# A nanobody against N-(5'-phosphoribosyl)anthranilate isomerase

The target is N-(5'-phosphoribosyl)anthranilate isomerase, an enzyme of tryptophan biosynthesis, from the PVC group of bacteria. The site takes in its N-terminal segment, the end of a helix, and neighboring loops and strands.

Target sequence: MKPFVKICGLCSAEDVAAVAARQPDAIGFVFWPKSKRNVAAAEVADWTRALPSSIAKVGVFVDDSAEEIARTAATAGLDVIQLHGFSNDWKNCETFFQSLEKGAENFPIIGKRSWKVWQVVHLTKDETAVGPCDRVDAFLLDSYSAESPGGTGRVCDWVAAREFVERSKKPVLLAGGLTPENVGEALRQVHPWGVDVSSGVEIAPGKKDIRKVTSFIEQCRSL

Starting binder, a 121-residue nanobody (VHH): QVQLQESGGGLVQAGGSLRLSCAASGRTSRIFSMGWYRQAPGKERELVATIKPSGSTDYADSVRGRFTIARDNAKNTVYLQMNSLNPEDTAVYYCNARVYNRRLLVLVDYWGQGTQVTVSS

Predicted starting complex, target first:
Amino acid sequence: MKPFVKICGLCSAEDVAAVAARQPDAIGFVFWPKSKRNVAAAEVADWTRALPSSIAKVGVFVDDSAEEIARTAATAGLDVIQLHGFSNDWKNCETFFQSLEKGAENFPIIGKRSWKVWQVVHLTKDETAVGPCDRVDAFLLDSYSAESPGGTGRVCDWVAAREFVERSKKPVLLAGGLTPENVGEALRQVHPWGVDVSSGVEIAPGKKDIRKVTSFIEQCRSL
Amino acid sequence: QVQLQESGGGLVQAGGSLRLSCAASGRTSRIFSMGWYRQAPGKERELVATIKPSGSTDYADSVRGRFTIARDNAKNTVYLQMNSLNPEDTAVYYCNARVYNRRLLVLVDYWGQGTQVTVSS
């Protein structure tokens, strides 16, 4: 099986165009003001309009309300909402989805009725973390970090990740500390449906290294 | 588009064995899982067994220890070995594939036509 490949943390039109030319399955944008990779919805709208439908457009959110998320997702032209946050809205999966649906009614998108939702699941022992929600469309496994919830943290525990993947009835993306050099081994040990990378393919925070992006994708597709 | 071709059903005596086969063709590169479901007369369709490309399996409690699901990834084919069959295993058995649709960003179910398994006493 060919893994789903997501490149996250795009911060400029130049990087979006260069990364899209390498044909990942998805690209991600971070909508969190504390992130070094933070972007504005209006900027992203200009970039996503130029992208082919074969590339999923993913927005990363941390602690926004469902209404704020819907507004940003509609403006930016997103296909997927990726949730890292643990706000009170997340304590009740059904309440969050009800709120998201109501927000979507205020921002209808021609040809789309709702966004797909991916939930970040942390494999660390953070007892305040919200457990897996049955309503989401996929899970993304990542190391928890209060400073960098977008997946620029440490290498994920691959034994625990494999156990989660084996029990999951939904697609699982592996994130956290992935690089062109380790993704092949991660795929062999974890068998994830897909992978997500941000800092592991950068020159500096928010600036992609296209050589590393190309190598990362090639490693995923040579298996 | 994924097409599923089932084979191996039939009539068998209680205590006997049967092996079902399901070959997947078409756009198989995004198969998330394959499996078998069954539907007895007057009952709802129920899960029997699933297998992922990794080899990870899951079984319904009613068949655990008696049925074994296996996958040939090179042929995109799954097999269901059914041992120690009893009359309550009588049903139409359906092959299932769950396939990721990249445009819709969801898993989509594909079903075979079904194959009859009848276990006589």
């Amino acid at each position: 099986m060919k893994p789903f490949v997501k490149i996250c943390g795009l911060c400029s039109a130049e990087d979006v165009a260069a990364v899209a030319a390498r044909q990942p399955d998805a690209i991600g944008f971070v909508f969190w003001p504390k992130s070094k990779r933070n972007v504005a919805a209006a900027e992203v709208a200009d970039w996503t309009r130029a992208l082919p439908s074969s590339i999923a457009k993913v927005g990363v959110f941390v602690d926004d309300s469902a209404e704020e998320i819907a507004r940003t997702a509609a403006t930016a032209g997103l296909d997927v909402i990726q949730l890292h946050g643990f706000s009170n809205d997340w304590k009740n999966c059904e309440t969050f989805f009800q709120s998201l649906e109501k927000g979507a009614e205020n921002f209808p998108i021609i040809g789309k009725r709702s966004w797909k939702v991916w939930q970040v699941v942390h494999l660390t022992k953070d007892e305040t973390a919200v457990g897996p929600c049955d309503r989401v469309d996929a899970f993304l496994l990542d190391s928890y970090s209060a400073e960098s919830p977008g997946g620029t943290g440490r290498v994920c525990d691959w034994v625990a990740a494999r156990e989660f993947v084996e029990r999951s009835k939904k697609p699982v993306l592996l994130a956290g500390g992935l690089t062109p050099e380790n993704v092949g081994e991660a795929l062999r040990q974890v068998h994830p449906w897909g992978v997500d990378v941000s800092s592991g393919v950068e020159i500096a925070p928010g600036k992609k290294d296209i050589r590393k992006v190309t190598s990362f994708i090639e490693q995923c597709r040579s298996l | 588009q994924v097409q599923l071709q089932e084979s191996g059903g039939g009539l068998v005596q209680a205590g006997g064995s049967l092996r079902l086969s399901c070959a997947a063709s078409g756009r198989t590169s995004r198969i998330f899982s394959m499996g078998w479901y069954r539907q007895a007369p007057g009952k709802e369709r129920e899960l029997v067994a699933t297998i992922k490309p990794s080899g990870s399996t899951d079984y319904a409690d009613s068949v655990r220890g008696r049925f074994t699901i296996a996958r040939d990834n090179a042929k995109n084919t799954v097999y269901l070995q059914m041992n120690s069959l009893n009359p309550e295993d009588t049903a139409v058995y359906y092959c299932n594939a769950r396939v990721y649709n990249r445009r819709l960003l969801v898993l989509v179910d594909y079903w075979g036509q079904g194959t009859q398994v009848t276990v006589s006493s």

All structures and binding effects described here come from computation, not measurement. Residues are numbered sequentially along each chain, without an antibody numbering scheme. Each variant is made from the running best, initially the starting binder, and compared with it.

## CDR2 and the edges of the site

Lys52Phe replaces a binder lysine in CDR2 that hydrogen-bonds to the backbone of target Val165 and Ser168. With it installed, the nanobody is predicted to be a far inferior binder, and Lys52 stays. The variant cannot be placed on the target with confidence. A likely reason is that phenylalanine has no side-chain donor for the carbonyls exposed at the end of the target's helix.

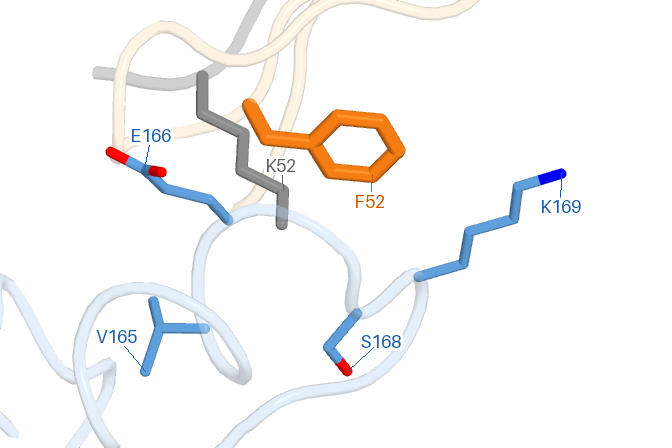
Lys52Phe beside target Val165, Glu166, Ser168 and Lys169, with the old side chain gray, the new one orange and target residues blue. In every panel, a dashed line is a polar contact in that particular model; some don't hold up in repeat predictions, and the text doesn't count them.

Leu104Glu changes a CDR3 leucine that only grazes target Lys116. Relative to the running best, it is predicted to favor complex formation, and it is carried forward. Glu104 also just grazes Lys116. Elsewhere, binder Arg102 gains a hydrogen bond to the backbone of target Lys2, and binder Leu105 takes over from Tyr100 in contacting target Phe4. The benefit may come from a resettled loop or from negative charge near a lysine, although no salt bridge appears there.

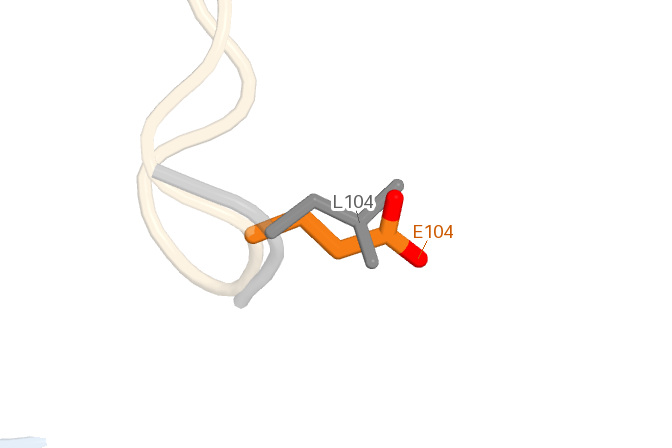
Leu104Glu, with no target residue near enough to be drawn.

Ser29Arg alters a CDR1 serine in marginal contact with target Met1. Applied to this binder, it is predicted to be about neutral for binding, and it is not kept. Arginine makes the same marginal contact, so its extra length and charge seem to find no partner.

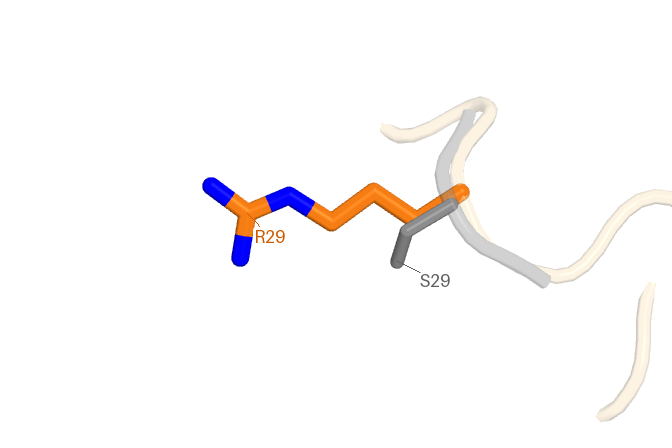
Ser29Arg, with no target residue within drawing range.

## The CDR3 and CDR1 surfaces

Tyr100Trp, Leu105Ala and Val106Asp come together in CDR3. Binder Tyr100 rests on target Pro171 and Trp193, Leu105 sits against target Phe4, Ala56 and Lys116, and Val106 brushes that same lysine. Put simply, the binder is expected to stick much less tightly, and the set is dropped. No reliable model of the complex emerges. Alanine removes much of leucine's nonpolar surface, tryptophan needs more room and aspartate adds charge, so any of them could contribute.

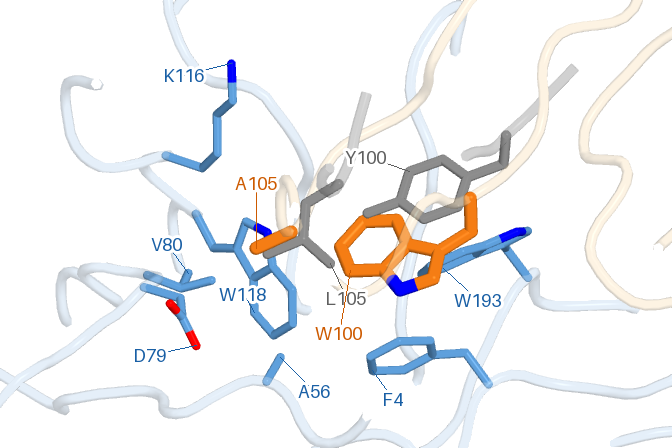
Leu105Ala and Tyr100Trp among target residues including Phe4, Ala56, Lys116 and Trp193.

Ser29Thr, Phe32Ala and Arg102Gly span CDR1 and CDR3. Binder Ser29 grazes target Met1, while Phe32 lies on target Lys169, Lys170 and Pro171. Binder Arg102 forms a salt bridge with target Asp25, hydrogen-bonds to the Lys2 backbone and leans on Phe4. With these mutations in place, the binder is predicted to underperform the running best by a wide margin, and none is kept. Its position on the target is uncertain. Losing the aromatic ring and the arginine plausibly removes support from both loops, but the individual effects cannot be separated.

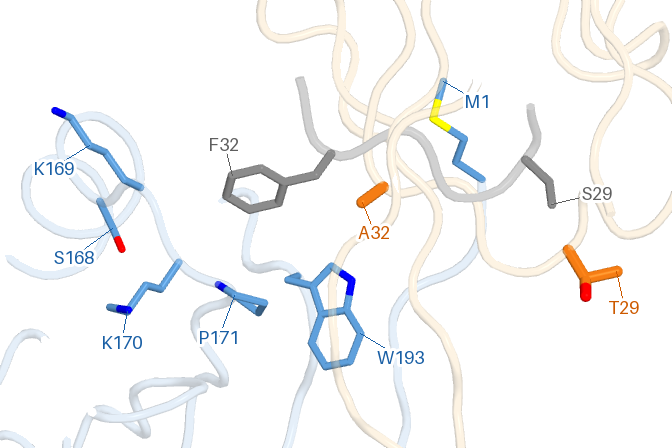
Phe32Ala and Ser29Thr with target residues including Met1, Lys169, Lys170 and Pro171.

Arg30Asp reverses a charge in CDR1. Binder Arg30 pairs with target Asp25 in the starting model, but in the running best it only brushes target Met1. Once the mutation is made, the binder is expected to grip the target more tightly, and this becomes the running best. Asp30 lightly touches target Trp193, and binder Tyr100 regains contact with target Phe4. With so little direct contact, the gain may be electrostatic, since an acid should suit this lysine-rich site.

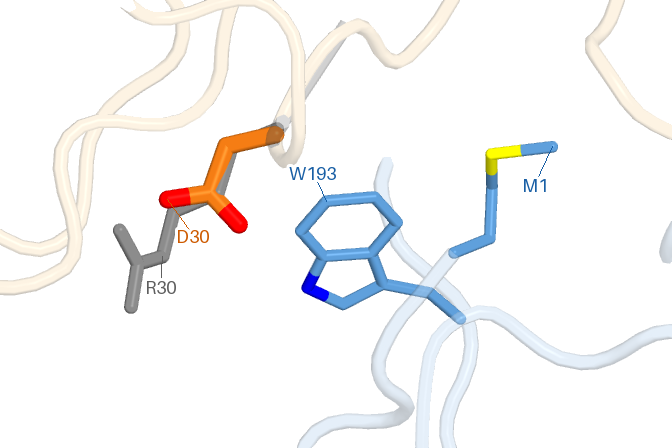
Arg30Asp with target Met1 and Trp193.

## Around target Glu166 and Pro171

Thr28Ile, Ser56Tyr and Thr57Glu change CDR1 and CDR2. Neither binder threonine has a lasting target contact, and Ser56 just reaches target Glu166. With all three installed, the nanobody is predicted to be a superior binder, and all are carried forward. Tyr56 now lies against Glu166, while Ile28 and Glu57 make no persistent contact. A salt bridge between binder Asp58 and target Lys169 is lost. The ring's added surface may help, but this variant does not isolate it.

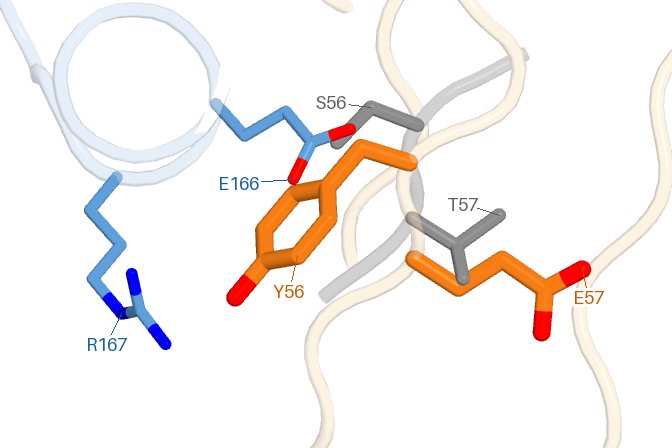
Ser56Tyr and Thr57Glu with target Glu166 and Arg167.

Ser54Thr, Tyr100Lys and Leu107Phe alter CDR2 and CDR3. Binder Ser54 contacts target His191, Tyr100 covers target Pro171 and Trp193, and Leu107 shares that proline. Relative to the running best, the combination is computed to strongly disfavor complex formation, and it is discarded. Thr54 touches and hydrogen-bonds to target Glu166, Lys100 meets target Met1 and Trp193, and Phe107 spreads over target Lys170, Pro171 and Trp193.

Binder Tyr56 and Leu105 gain contacts too, but Leu105 leaves target Ala56, Phe32 leaves target Lys170, and Arg98 loses its hydrogen bond to the backbone of target Lys169. This suggests a shifted binder whose new contacts do not repay the lost ones, with no single mutation clearly responsible.

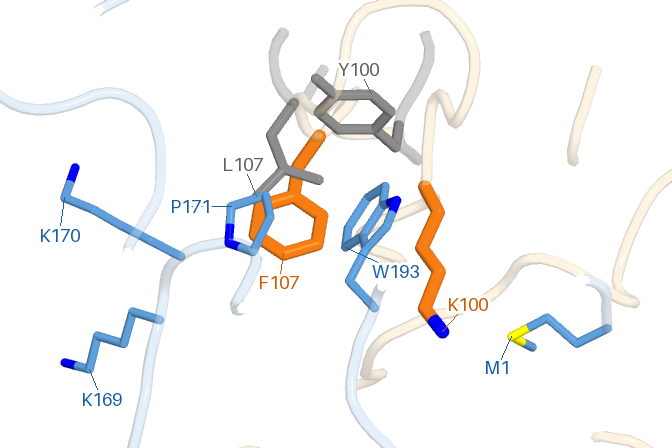
Tyr100Lys and Leu107Phe with target Met1, Lys169, Lys170, Pro171 and Trp193.

Ile31Pro, Tyr100Phe and Leu105Met form the next variant. Binder Ile31 skims target Met1, Tyr100 rests on target Pro171 and Trp193, and Leu105 meets target Phe4, Ala56 and Lys116. Applied to this binder, the set is predicted to be detrimental to binding, and it is not kept. All those contacts persist, and Met105 also reaches target Trp118, so the contacts do not explain the loss. Proline's backbone constraint, the missing hydroxyl and methionine's flexibility are all possible causes.

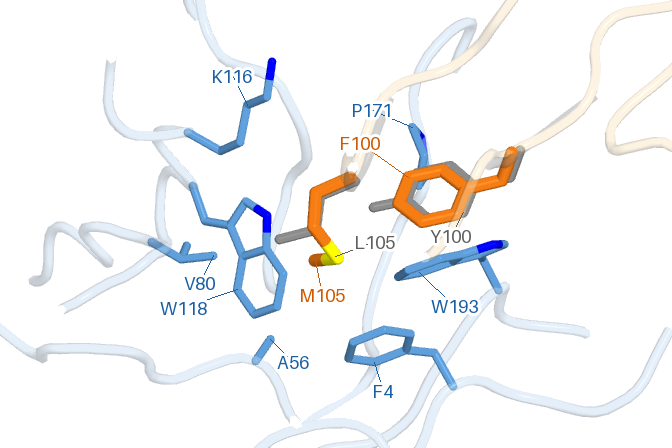
Leu105Met and Tyr100Phe with target residues including Phe4, Ala56, Trp118, Pro171 and Trp193.

Tyr56Leu replaces the CDR2 ring lying against target Glu166. In the prediction, it makes the binder stick far less tightly, so Tyr56 stays. Leucine still contacts Glu166, which leaves the size of the loss unexplained. A broad, flat ring with a polar tip may suit this charged helix surface better than a branched aliphatic group does.

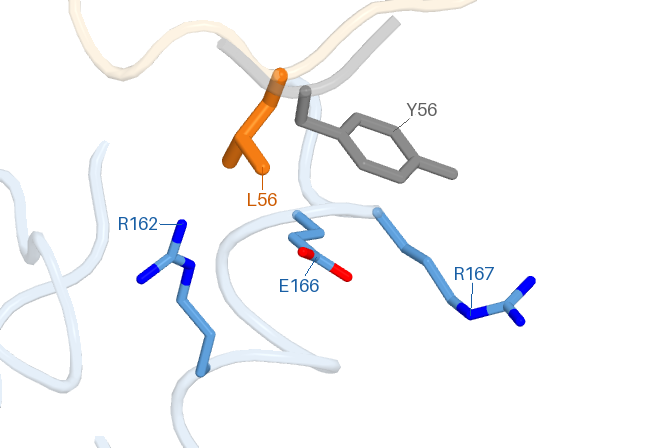
Tyr56Leu with target Arg162, Glu166 and Arg167.

Lys52Arg changes the binder lysine that now hydrogen-bonds to the backbone of target Val165, Glu166 and Ser168. With it in place, the modelled binder roughly matches the running best, which keeps its lysine. Arginine bonds to the same residues. Taken with Lys52Phe, this suggests that the position needs a long, positively charged hydrogen-bond donor.

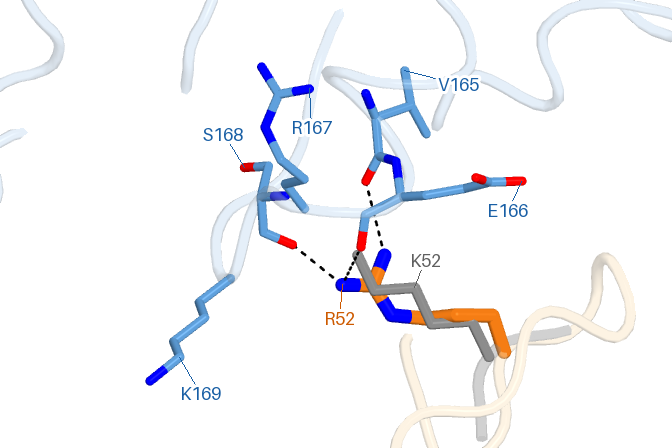
Lys52Arg with target residues Val165 through Lys169.

## The target's N-terminal segment

Asp30Lys reverses the charge of the CDR1 aspartate, which in the running best sits against target Met1. Once it is made, the binder is expected to grip more loosely, and Asp30 is retained. Lysine makes only glancing contact with Met1. Both arginine and lysine fare worse than aspartate here, which points to a preference for negative charge, a shorter side chain, or both.

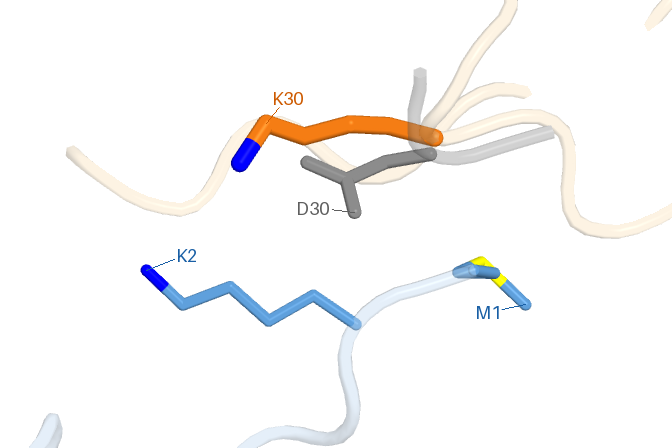
Asp30Lys with target Met1 and Lys2.

Arg102Gln replaces the CDR3 arginine that pairs with target Asp25 and hydrogen-bonds to the backbone of target Lys2. With it installed, the nanobody is predicted to be an inferior binder, and Arg102 stays. Glutamine makes neither interaction and only brushes target Phe4 and Asp25. It probably lacks both the reach and the charge that this spot calls for.

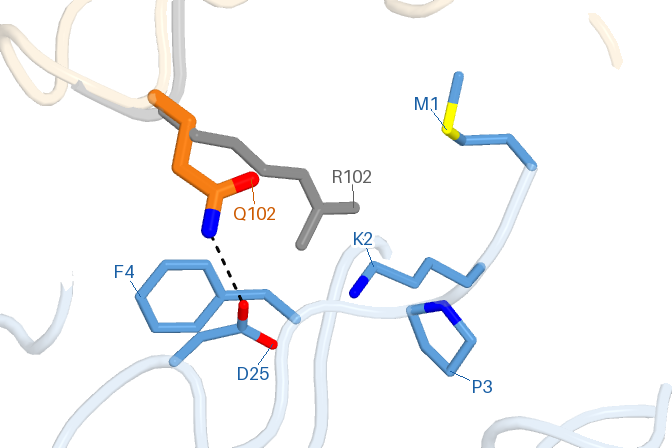
Arg102Gln with target Met1, Lys2, Pro3, Phe4 and Asp25.

Ile31Arg changes a CDR1 isoleucine in faint contact with target Met1. Relative to the running best, it is predicted to strongly disfavor complex formation, and it is dropped. Arg31 finds no stable partner. Binder Phe32 leaves target Lys169 and Lys170, and Arg98 loses its bond to the Lys169 backbone. Binder Arg102 gains a bond to the backbone of target Pro3 but comes near the like charge of target Arg221. Ile31 may therefore matter mainly by holding CDR1 in shape.

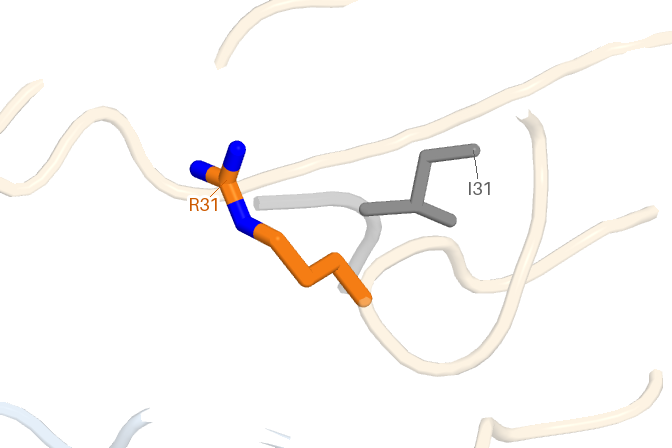
Ile31Arg, with no target residue close enough to appear.

## The whole interface

The best design overall carries Thr28Ile, Arg30Asp, Ser56Tyr, Thr57Glu and Leu104Glu. It is predicted to bind far better than the starting nanobody, and its interface is modelled with confidence.

Final sequence: QVQLQESGGGLVQAGGSLRLSCAASGRISDIFSMGWYRQAPGKERELVATIKPSGYEDYADSVRGRFTIARDNAKNTVYLQMNSLNPEDTAVYYCNARVYNRRELVLVDYWGQGTQVTVSS

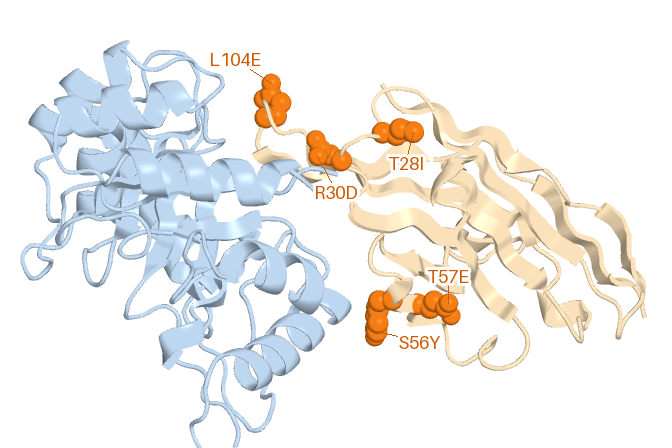
The final complex, with the target pale blue, the binder pale orange and side chains that differ from the start as orange spheres.

At the end of the target's helix, the predictions favor lysine or arginine at binder position 52 to bond with the backbone, and tyrosine over leucine at 56, against target Glu166. Near the target's N-terminus, they favor binder Arg102 paired with target Asp25. At the margins, they prefer acids at binder positions 30 and 104.

The favored models also keep binder Phe32 on target Lys169 and Lys170, Tyr100 and Leu107 around target Pro171, Leu105 against target Phe4 and Ala56, and Arg98 bonded to the backbone of target Lys169. None of these is mutated alone, so their individual importance is less certain.

The predictions argue against phenylalanine at binder position 52, a basic residue at 30, arginine in place of Ile31, glutamine at 102, and changing several of the aromatic and aliphatic contact residues at once. Positive charge appears most useful where the target offers it a specific partner, either an acid or exposed backbone carbonyls.